The surface covered by the nanobody took in one face of a β-sheet, a neighbouring loop, and a short helix running into the C-terminal tail of the target, a plasmid stabilization system protein from Calycomorphotria hydatis. All structures were models, and whether binding rose or fell with each change was a computed prediction that no experiment checked.

Target sequence: MSMYRIRVMPKARRQIEQITQWYHEQASSDVAETWYSGLVDSLDALTERPDRFDLAREDDAVPFELRAMLYGSGKKRNYRVLYTIQDTEVVVLAVRHVARRDLTIDDLQDA

Starting nanobody (VHH) sequence: QVQLQESGGGLVQAGGSLRLSCAASGNISEFFLMGWYRQAPGKEREFVAAITSGGRAYYADSVKGRFTISRDNAKNTVYLQMNSLKPEDTAVYYCASIFYGYWGQGTQVTVSS

Backbone model:
């Protein structure tokens, strides 16, 4: 019934681009494209019931509900997609490897 | 492109108060997270306060209880009320649209003892 629009913030977009380029350089164009297209499909899936994923462990470090979706193109789900739901939008704030330290409010700034 | 312009800085005695304003050229209701940062000479820029479009605020520990961030979407303005000022609060204060990376030019706050 309810459909959300997906909005990817500039920092998250750059993180996606950096990860995609890393796969291109360290593996192949095919691996990079598979990772990227799989991520886009996973983000599109958030257009329905985006509240089905749990609050992120960093939720108390920001003044809004922060949720995490795990993603990976291979056998491991090794990336966290961090987002918030605002009215009728899903706002994607970061895409980070699961091993990175907890996100802080300073990590959200785009410069 | 959005322009942010801070005002309200100045020289104030310790224990005093100042109110900073940040005027935006665009509709700030579209900026989910607005905030204030500050930078003292020779130091890294540090987070001060943030406020969501819904009015929920978040503060650095060093200013909690003394500073209050607010926003008036109708006036396209974000405010920072600074009470009980200390010499350590001396800095250039910057307004920011945190997610989009828009920054003002800064306003100087100097707190003398």
């Amino acid at each position: 019934m309810s459909m959300y629009r997906i909005r990817v913030m500039p920092k998250a977009r750059r993180q996606i681009e950096q990860i995609t380029q890393w796969y291109h350089e360290q593996a192949s164009s095919d691996v990079a494209e598979t990772w990227y297209s799989g991520l886009v499909d996973s983000l599109d899936a958030l257009t329905e019931r985006p509240d089905r994923f749990d609050l992120a462990r960093e939720d108390d470090a920001v003044p809004f509900e922060l949720r995490a979706m795990l993603y990976g193109s291979g056998k491991k789900r090794n990336y966290r997609v961090l987002y918030t739901i605002q009215d009728t939008e899903v706002v994607v704030l970061a895409v980070r490897h699961v091993a990175r330290r907890d996100l802080t409010i300073d990590d959200l700034q785009d410069a | 492109q959005v322009q942010l312009q801070e005002s309200g800085g100045g020289l104030v005695q310790a224990g005093g108060s100042l109110r900073l304003s940040c005027a935006a050229s665009g509709n700030i209701s579209e900026f989910f997270l607005m905030g204030w940062y500050r930078q003292a000479p020779g130091k890294e820029r540090e987070f001060v306060a943030a406020i969501t479009s819904g009015g929920r605020a978040y503060y650095a520990d060093s200013v909690k209880g003394r500073f209050t961030i607010s926003r008036d979407n109708a006036k396209n303005t974000v405010y920072l009320q600074m009470n009980s000022l200390k010499p350590e609060d001396t800095a250039v204060y910057y307004c920011a649209s945190i997610f989009y990376g828009y920054w003002g030019q800064g306003t100087q706050v100097t707190v003398s003892s």

Residues are numbered sequentially along each chain, without an antibody numbering scheme. At the outset, the binder's Phe32 in CDR1 lay against the target's Phe64 and Gln86, while Thr52, Arg56 and Tyr58 in CDR2 gathered around target Pro63. In CDR3, Phe99 met the target's Met9, Phe64, Leu93 and Leu108, and Tyr100 hydrogen-bonded to its Arg7. The binder's Ile98 and framework residues Tyr37, Arg45, Phe47 and Trp103 engaged the target's C-terminal helix and tail. Each variant was made from, and compared with, the best design so far, termed the baseline.

F32Y+F99E was predicted to diminish binding sharply. No reliable pose emerged, but the swaps added a hydroxyl beside the target's Phe64 and Gln86 and put a carboxylate where the binder's Phe99 had met nonpolar side chains. Burying that charge was plausibly the greater cost, although the pair did not separate the effects.

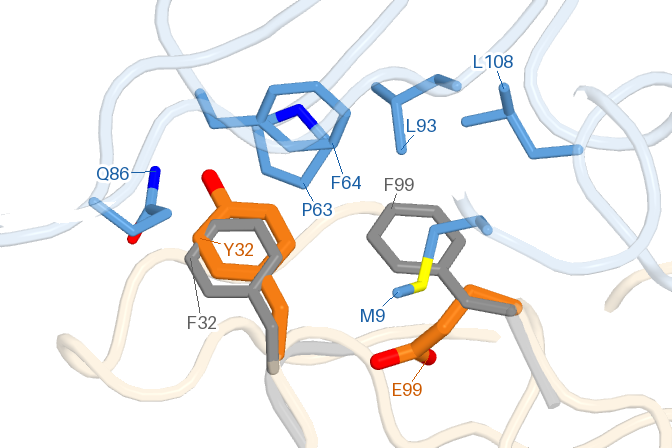
F32Y+F99E laid onto the baseline pose near target Met9, Phe64, Gln86 and Leu93, with old side chains gray, new ones orange and target residues blue. The close-ups each come from a single predicted structure, whose polar contacts are dashed; a bond that most other predictions lack is treated as absent in the text.

F99R also underperformed by a wide margin in silico, and could not be placed with confidence. This lone swap showed that the site was sensitive in itself: the target's Met9, Leu93 and Leu108 presumably offered a charged group nothing to replace the water it would shed.

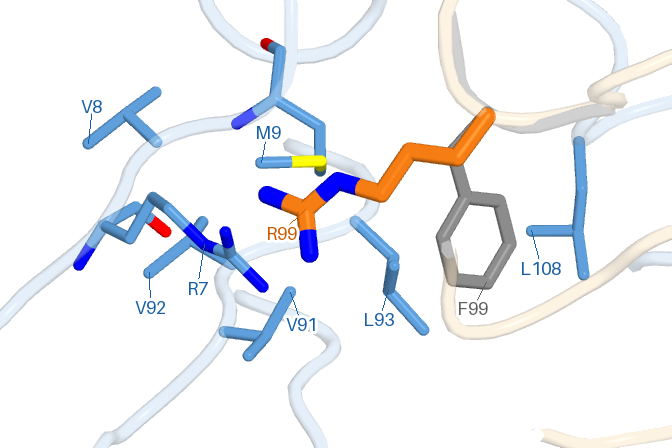
F99R superimposed on the baseline pose beside target Met9, Leu93 and Leu108.

F32S+R56Y+A57I left predicted binding essentially unchanged, and the baseline was kept. The binder's Ser32 gave up the target's Phe64 and Gln86 and only grazed Arg7, while Tyr56 and Ile57 found no lasting partner. The pose shifted, taking binder Phe47 off target Ile105 but bringing binder Phe99 against target Thr84 and Gln86, which may have offset the losses.

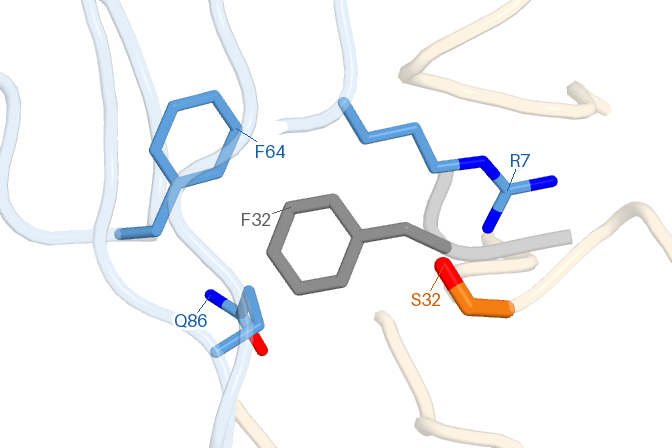
F32S with target Arg7, Phe64 and Gln86.

G101Y was expected to be a weaker binder. The CDR3 glycine had only brushed the target's Asp110, and the variant's pose was uncertain. An aromatic ring may have been too bulky so near the target's tail.

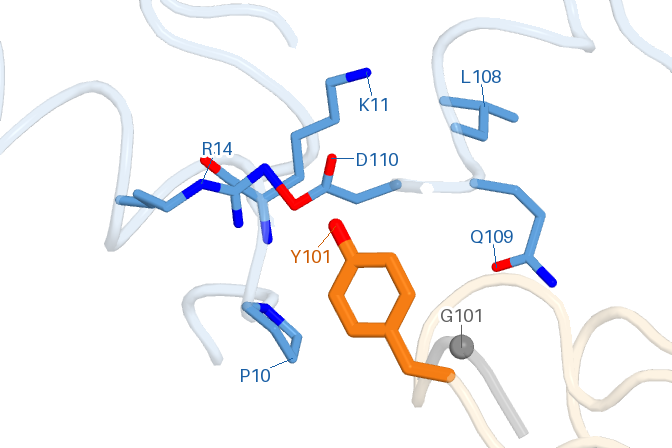
G101Y near target Leu108, Gln109 and Asp110.

Binding was predicted to diminish with R56S+I98V+G101D, which yielded no dependable pose. The swaps shortened binder side chains that had rested on the target's Pro63 and on its Leu108 and Gln109, and set an acid near its Asp110. Lost packing or charge repulsion could each have contributed.

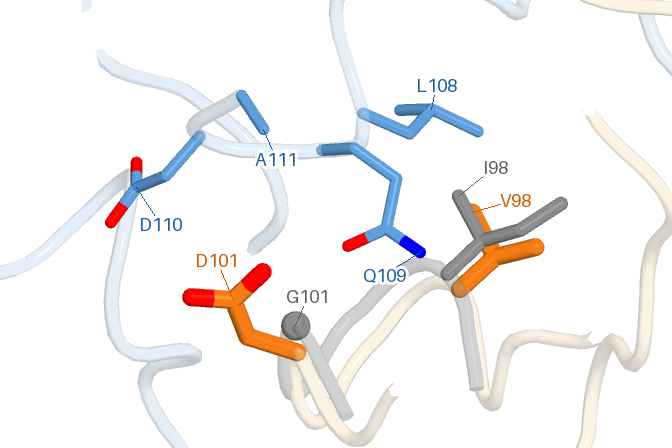
I98V+G101D beside target Leu108, Gln109 and Asp110.

Y58F+I98V+Y100H underperformed in silico. It removed the hydroxyl of the binder's Tyr58, trimmed Ile98, and replaced the tyrosine that had hydrogen-bonded to target Arg7. With no trustworthy model of the complex, the loss could not be traced to one swap.

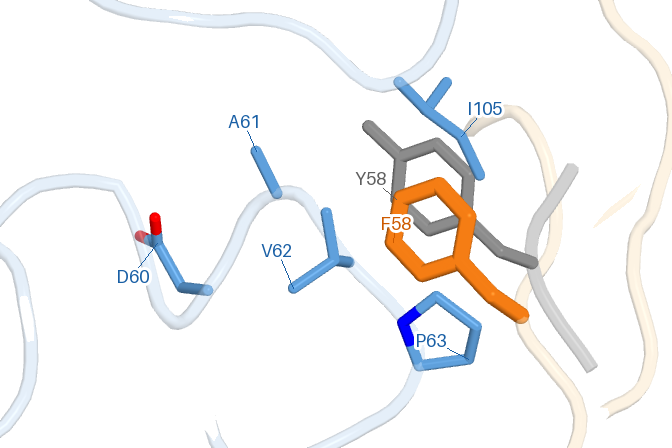
Y58F with target Ala61, Pro63 and Ile105.

A weaker binder was likewise expected from T52L+I98N+G101N, whose placement was unresolved. Leucine added bulk next to the target's Pro63, and asparagine made binder position 98 polar where isoleucine had leaned on target Leu108. Either might have been unfavorable, as might the amide introduced near target Asp110.

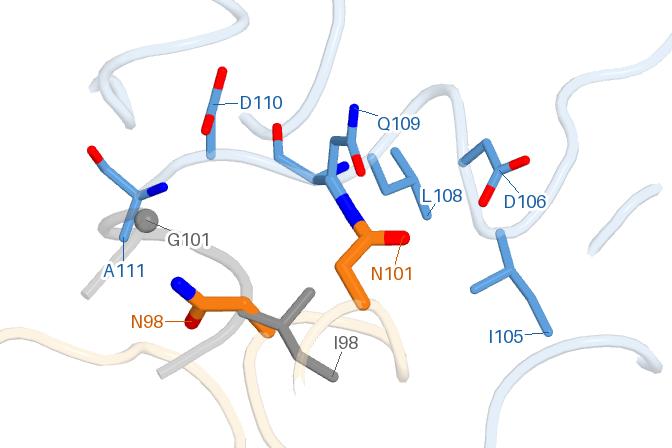
I98N+G101N near target Leu108, Gln109 and Asp110.

F32Y+I98V+Y100F was predicted to diminish binding despite its conservative chemistry. Phenylalanine could not retain the hydroxyl available for bonding to the target's Arg7, but no firm pose was obtained to test that explanation. I98V had now recurred in several weaker variants, though never alone.

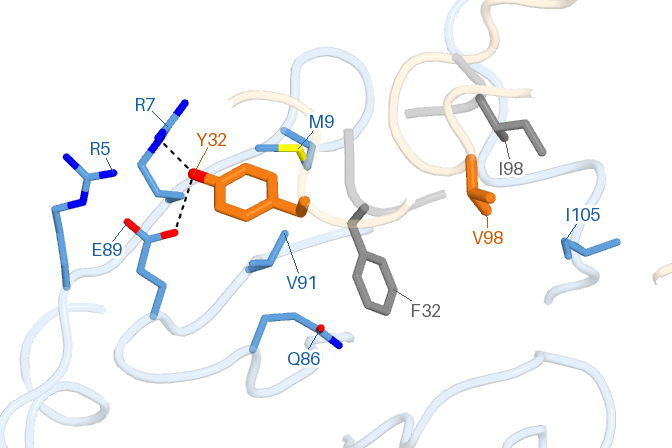
F32Y+I98V with target Arg7, Met9, Gln86 and Ile105.

F32V+A57T underperformed the baseline in silico and lacked a convincing pose. Valine may have fallen short of the target's Phe64 and Gln86, while the binder's Ala57 had hardly met target Pro63. Since an earlier variant had tolerated serine at position 32, shortening alone was an incomplete explanation.

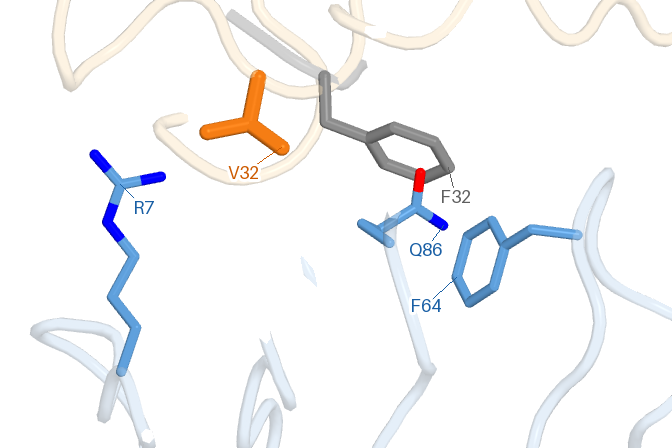
F32V beside target Arg7, Phe64 and Gln86.

Y58L was predicted to boost binding and became the baseline. The binder's Tyr58 had covered the target's Ala61, Pro63 and Ile105, and leucine retained Pro63 and Ile105. Elsewhere, binder Leu33 came to rest on target Pro63, and binder Thr52 on target Phe64. The smaller aliphatic side chain apparently let neighbouring residues settle against this hydrophobic loop.

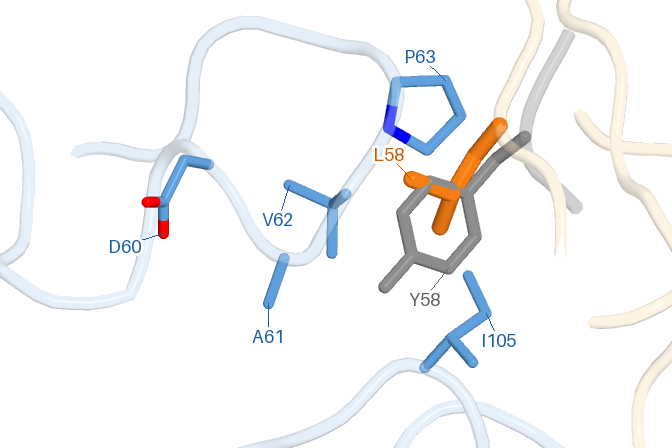
Y58L with target Ala61, Pro63 and Ile105.

F99L+Y100E outperformed that baseline in silico, and both swaps were carried forward. The binder's Phe99 had been lying against the target's Met9, Phe64 and Leu93; Leu99 met Leu93 and Leu108, keeping the site nonpolar. Binder Glu100 preserved the tyrosine's contact with target Met9 but not that with Pro10. No salt bridge to target Arg7 was seen, and neither swap could be credited separately.

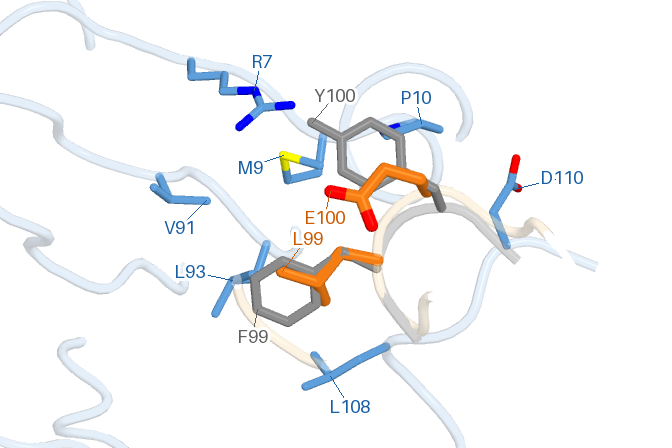
F99L+Y100E among target Arg7, Met9, Leu93 and Leu108.

I28L+F32L+T52S was expected to be a stronger binder and was adopted in turn. Binder position 28 had no stable contact before or after, and Leu32 met the target's Phe64 and Gln86 as phenylalanine had. Binder Ser52 left Phe64 but stayed on target Pro63, adding a hydrogen bond to its backbone, while binder Ile98 regained a main-chain hydrogen bond with target Asp110. These bonds offered a plausible, though unisolated, source of the gain.

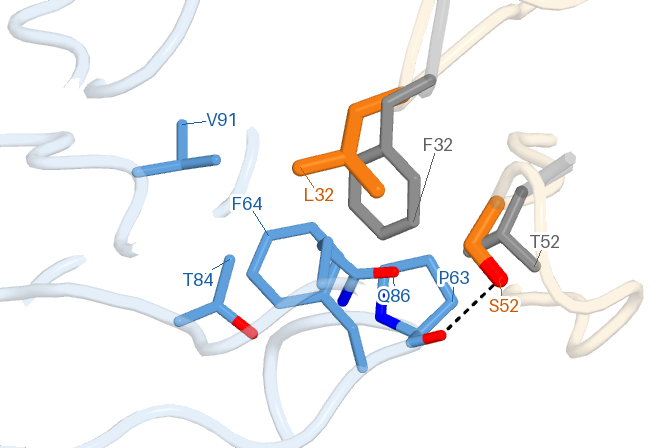
F32L+T52S with target Pro63, Phe64 and Gln86.

With L32S+R56M+L99K, predicted binding diminished greatly and no credible pose remained. The swaps altered binder side chains that had touched the target's Phe64, Gln86 and Pro63, and brought lysine to its Met9, Leu93 and Leu108. The result agreed with the earlier charged substitutions at position 99, although the other swaps may have added to it.

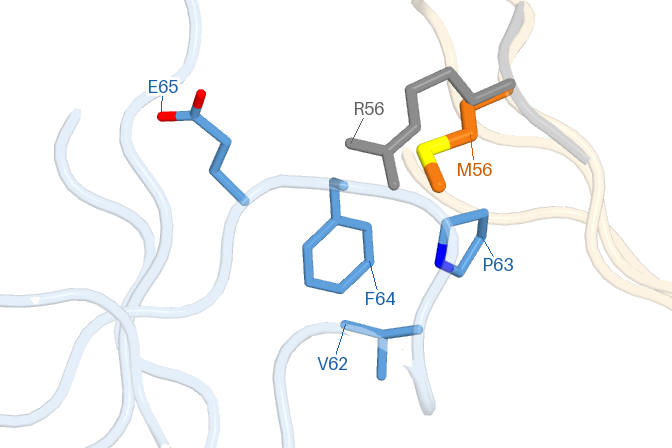
R56M laid onto the baseline pose beside target Pro63, Phe64 and Glu65.

L33D was expected to be a far weaker binder. The CDR1 leucine had nestled against the target's Pro63 and Phe64, whereas aspartate held no persistent contact. Binder Leu32 also lost target Phe64, binder Leu58 lost target Ile105, and binder Tyr37 lost its hydrogen bond to target Gln109. New contacts, including a hydrogen bond from binder Arg56 to the backbone of target Asp59, did not compensate. Leu33 thus seemed to support the hydrophobic packing around it.

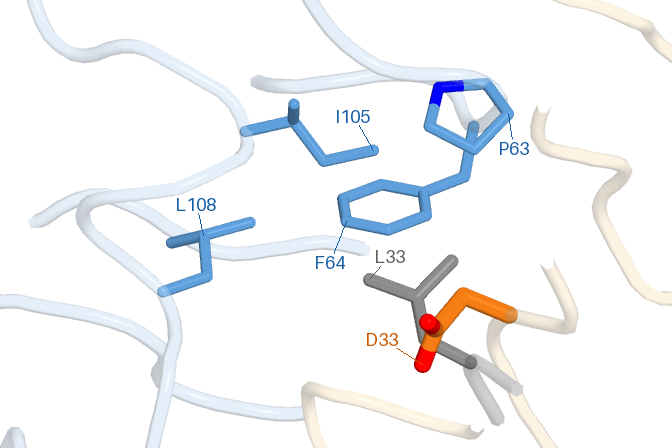
L33D with target Pro63, Phe64, Ile105 and Leu108.

E30D+L58A+E100D underperformed in silico. The binder's Ala58 reached only Pro63, where leucine had spanned the target's Ala61, Pro63 and Ile105. Binder Asp30 lost a faint contact with target Arg7, and binder Asp100 merely skimmed target Met9 and Asp110. Shortening these side chains probably cost more than was recovered by new contacts from binder Tyr37 and Ile98 to the target's C-terminal helix.

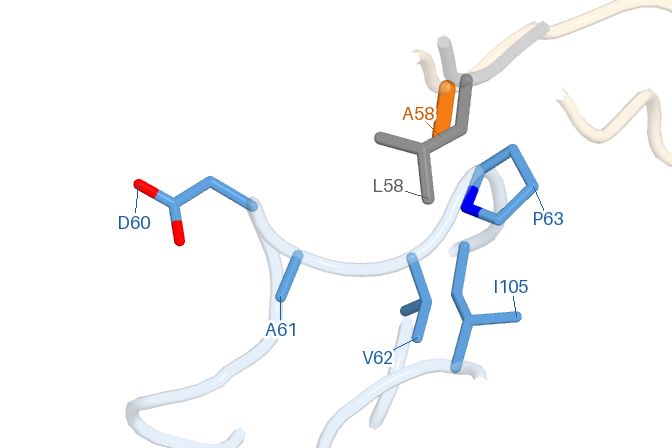
L58A near target Ala61, Pro63 and Ile105.

G101S was predicted to boost binding and joined the baseline. Where glycine had scarcely reached the target's Asp110, serine hydrogen-bonded to its backbone. Binder Leu33 gained target Ile105 and binder Tyr37 bonded to target Asp106, although binder Ile98 lost its packing on target Gln109 and its main-chain bond to Asp110. A small hydroxyl-bearing residue seemed able to hold the tail without the crowding that tyrosine may have caused.

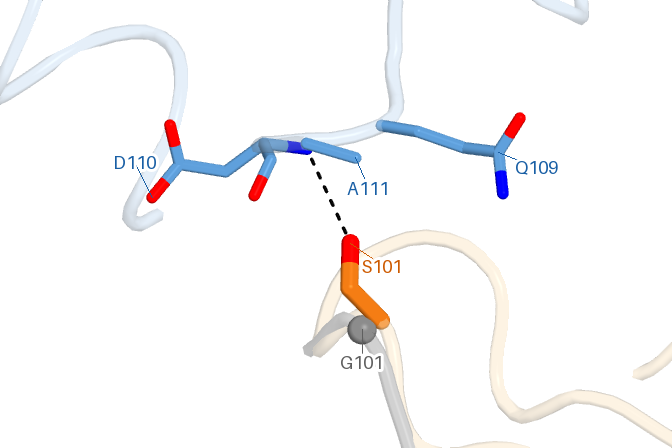
G101S beside target Gln109, Asp110 and Ala111.

S52Y was expected to be a weaker binder. Tyrosine lay against the target's Pro63 and Phe64 and hydrogen-bonded to Gln86, but it gave up serine's bond to the Pro63 backbone, and binder Leu32 lost Phe64. The ring may therefore have gained its contacts at a neighbour's expense.

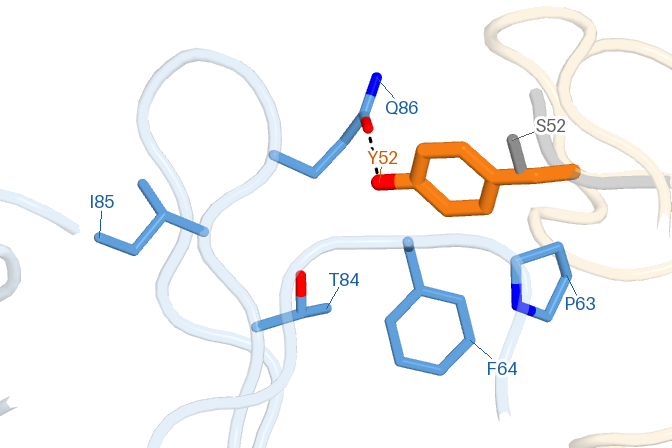
S52Y with target Pro63, Phe64 and Gln86.

L33F+R56M+L58V underperformed severely in silico, with no well-defined pose. All three original binder residues had touched the target's Pro63, and both leucines had also reached its Ile105. Because every replacement was hydrophobic, the result suggested that shape mattered here as well as nonpolar character, though no single swap could be blamed.

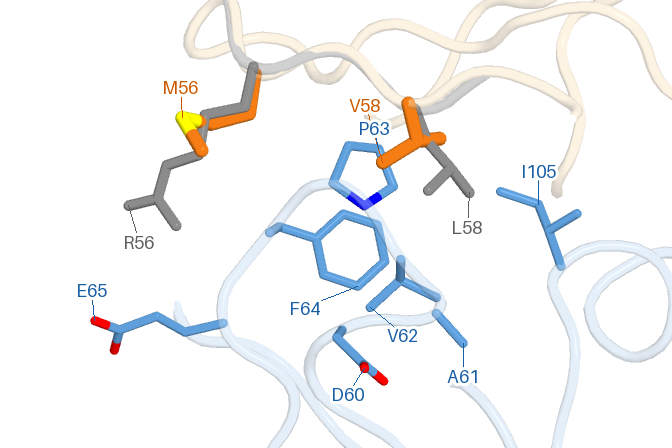
R56M+L58V superimposed on the baseline pose near target Ala61, Pro63 and Ile105.

I98V+L99N+S101Q was predicted to diminish binding substantially. The binder's Asn99 kept target Met9 but lost Leu93 and Leu108, and binder Gln101 no longer bonded to the backbone of target Asp110. Val98, like the isoleucine before it, made only glancing contacts. The binder also lost its Leu33 and Glu100 packing and its Tyr37 hydrogen bond, despite new contacts with the target's Thr84 and Val62. Withdrawal from the target's leucines and tail was the likeliest explanation.

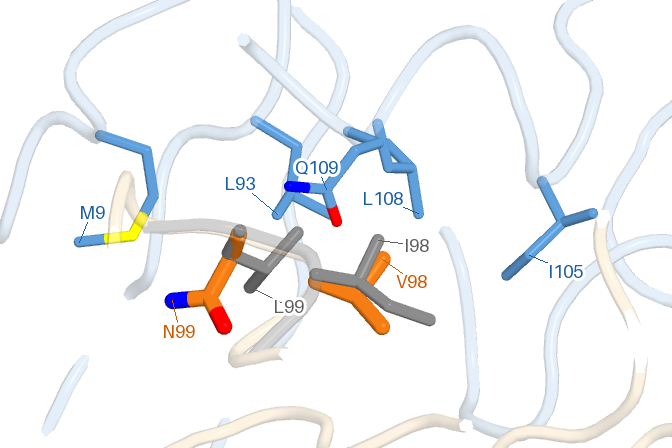
I98V+L99N among target Met9, Leu93, Leu108 and Gln109.

The best design overall was therefore the baseline established by G101S, carrying I28L+F32L+T52S+Y58L+F99L+Y100E+G101S. It was expected to be a far stronger binder than the starting nanobody, and its interface was modelled with confidence.

Final sequence: QVQLQESGGGLVQAGGSLRLSCAASGNLSEFLLMGWYRQAPGKEREFVAAISSGGRALYADSVKGRFTISRDNAKNTVYLQMNSLKPEDTAVYYCASILESYWGQGTQVTVSS

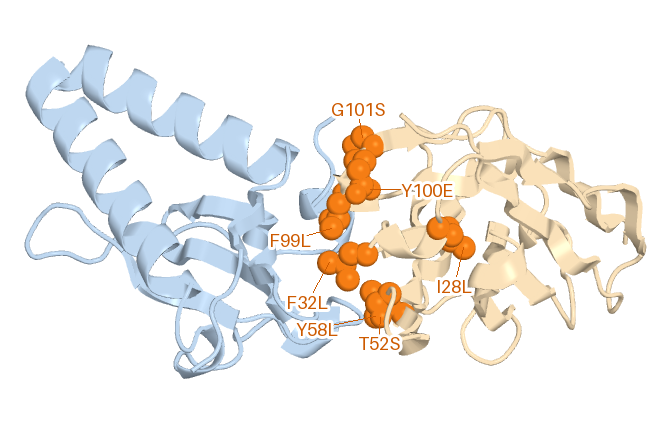
The whole final complex, with the target pale blue, the binder pale orange and the side chains that differ from the start shown as orange spheres.

Taken together, the predictions favored medium-sized aliphatic side chains on two hydrophobic patches of the target. The binder's Leu33 and Leu58 covered the patch around target Pro63 and Ile105, flanked by binder Arg56 and Phe47, with Leu32 on the adjoining target Phe64 and Gln86. Binder Leu99 occupied the patch formed by target Met9, Leu93 and Leu108, where phenylalanine had also been accommodated. At the margins, the models favored serine at binder positions 52 and 101, bonding to the target backbone at Pro63 and Asp110. Framework Tyr37 and Trp103 completed the interface at target Asp106 and Gln109, and the binder's Glu100 rested on target Met9.

The predictions most clearly disfavored charge at binder positions 33 and 99 and aromatic bulk at 52 and 101. Variants with a polar residue at 99, a side chain shorter than leucine at 58, or a replacement for Ile98 also fared poorly, although those swaps were only examined in combination.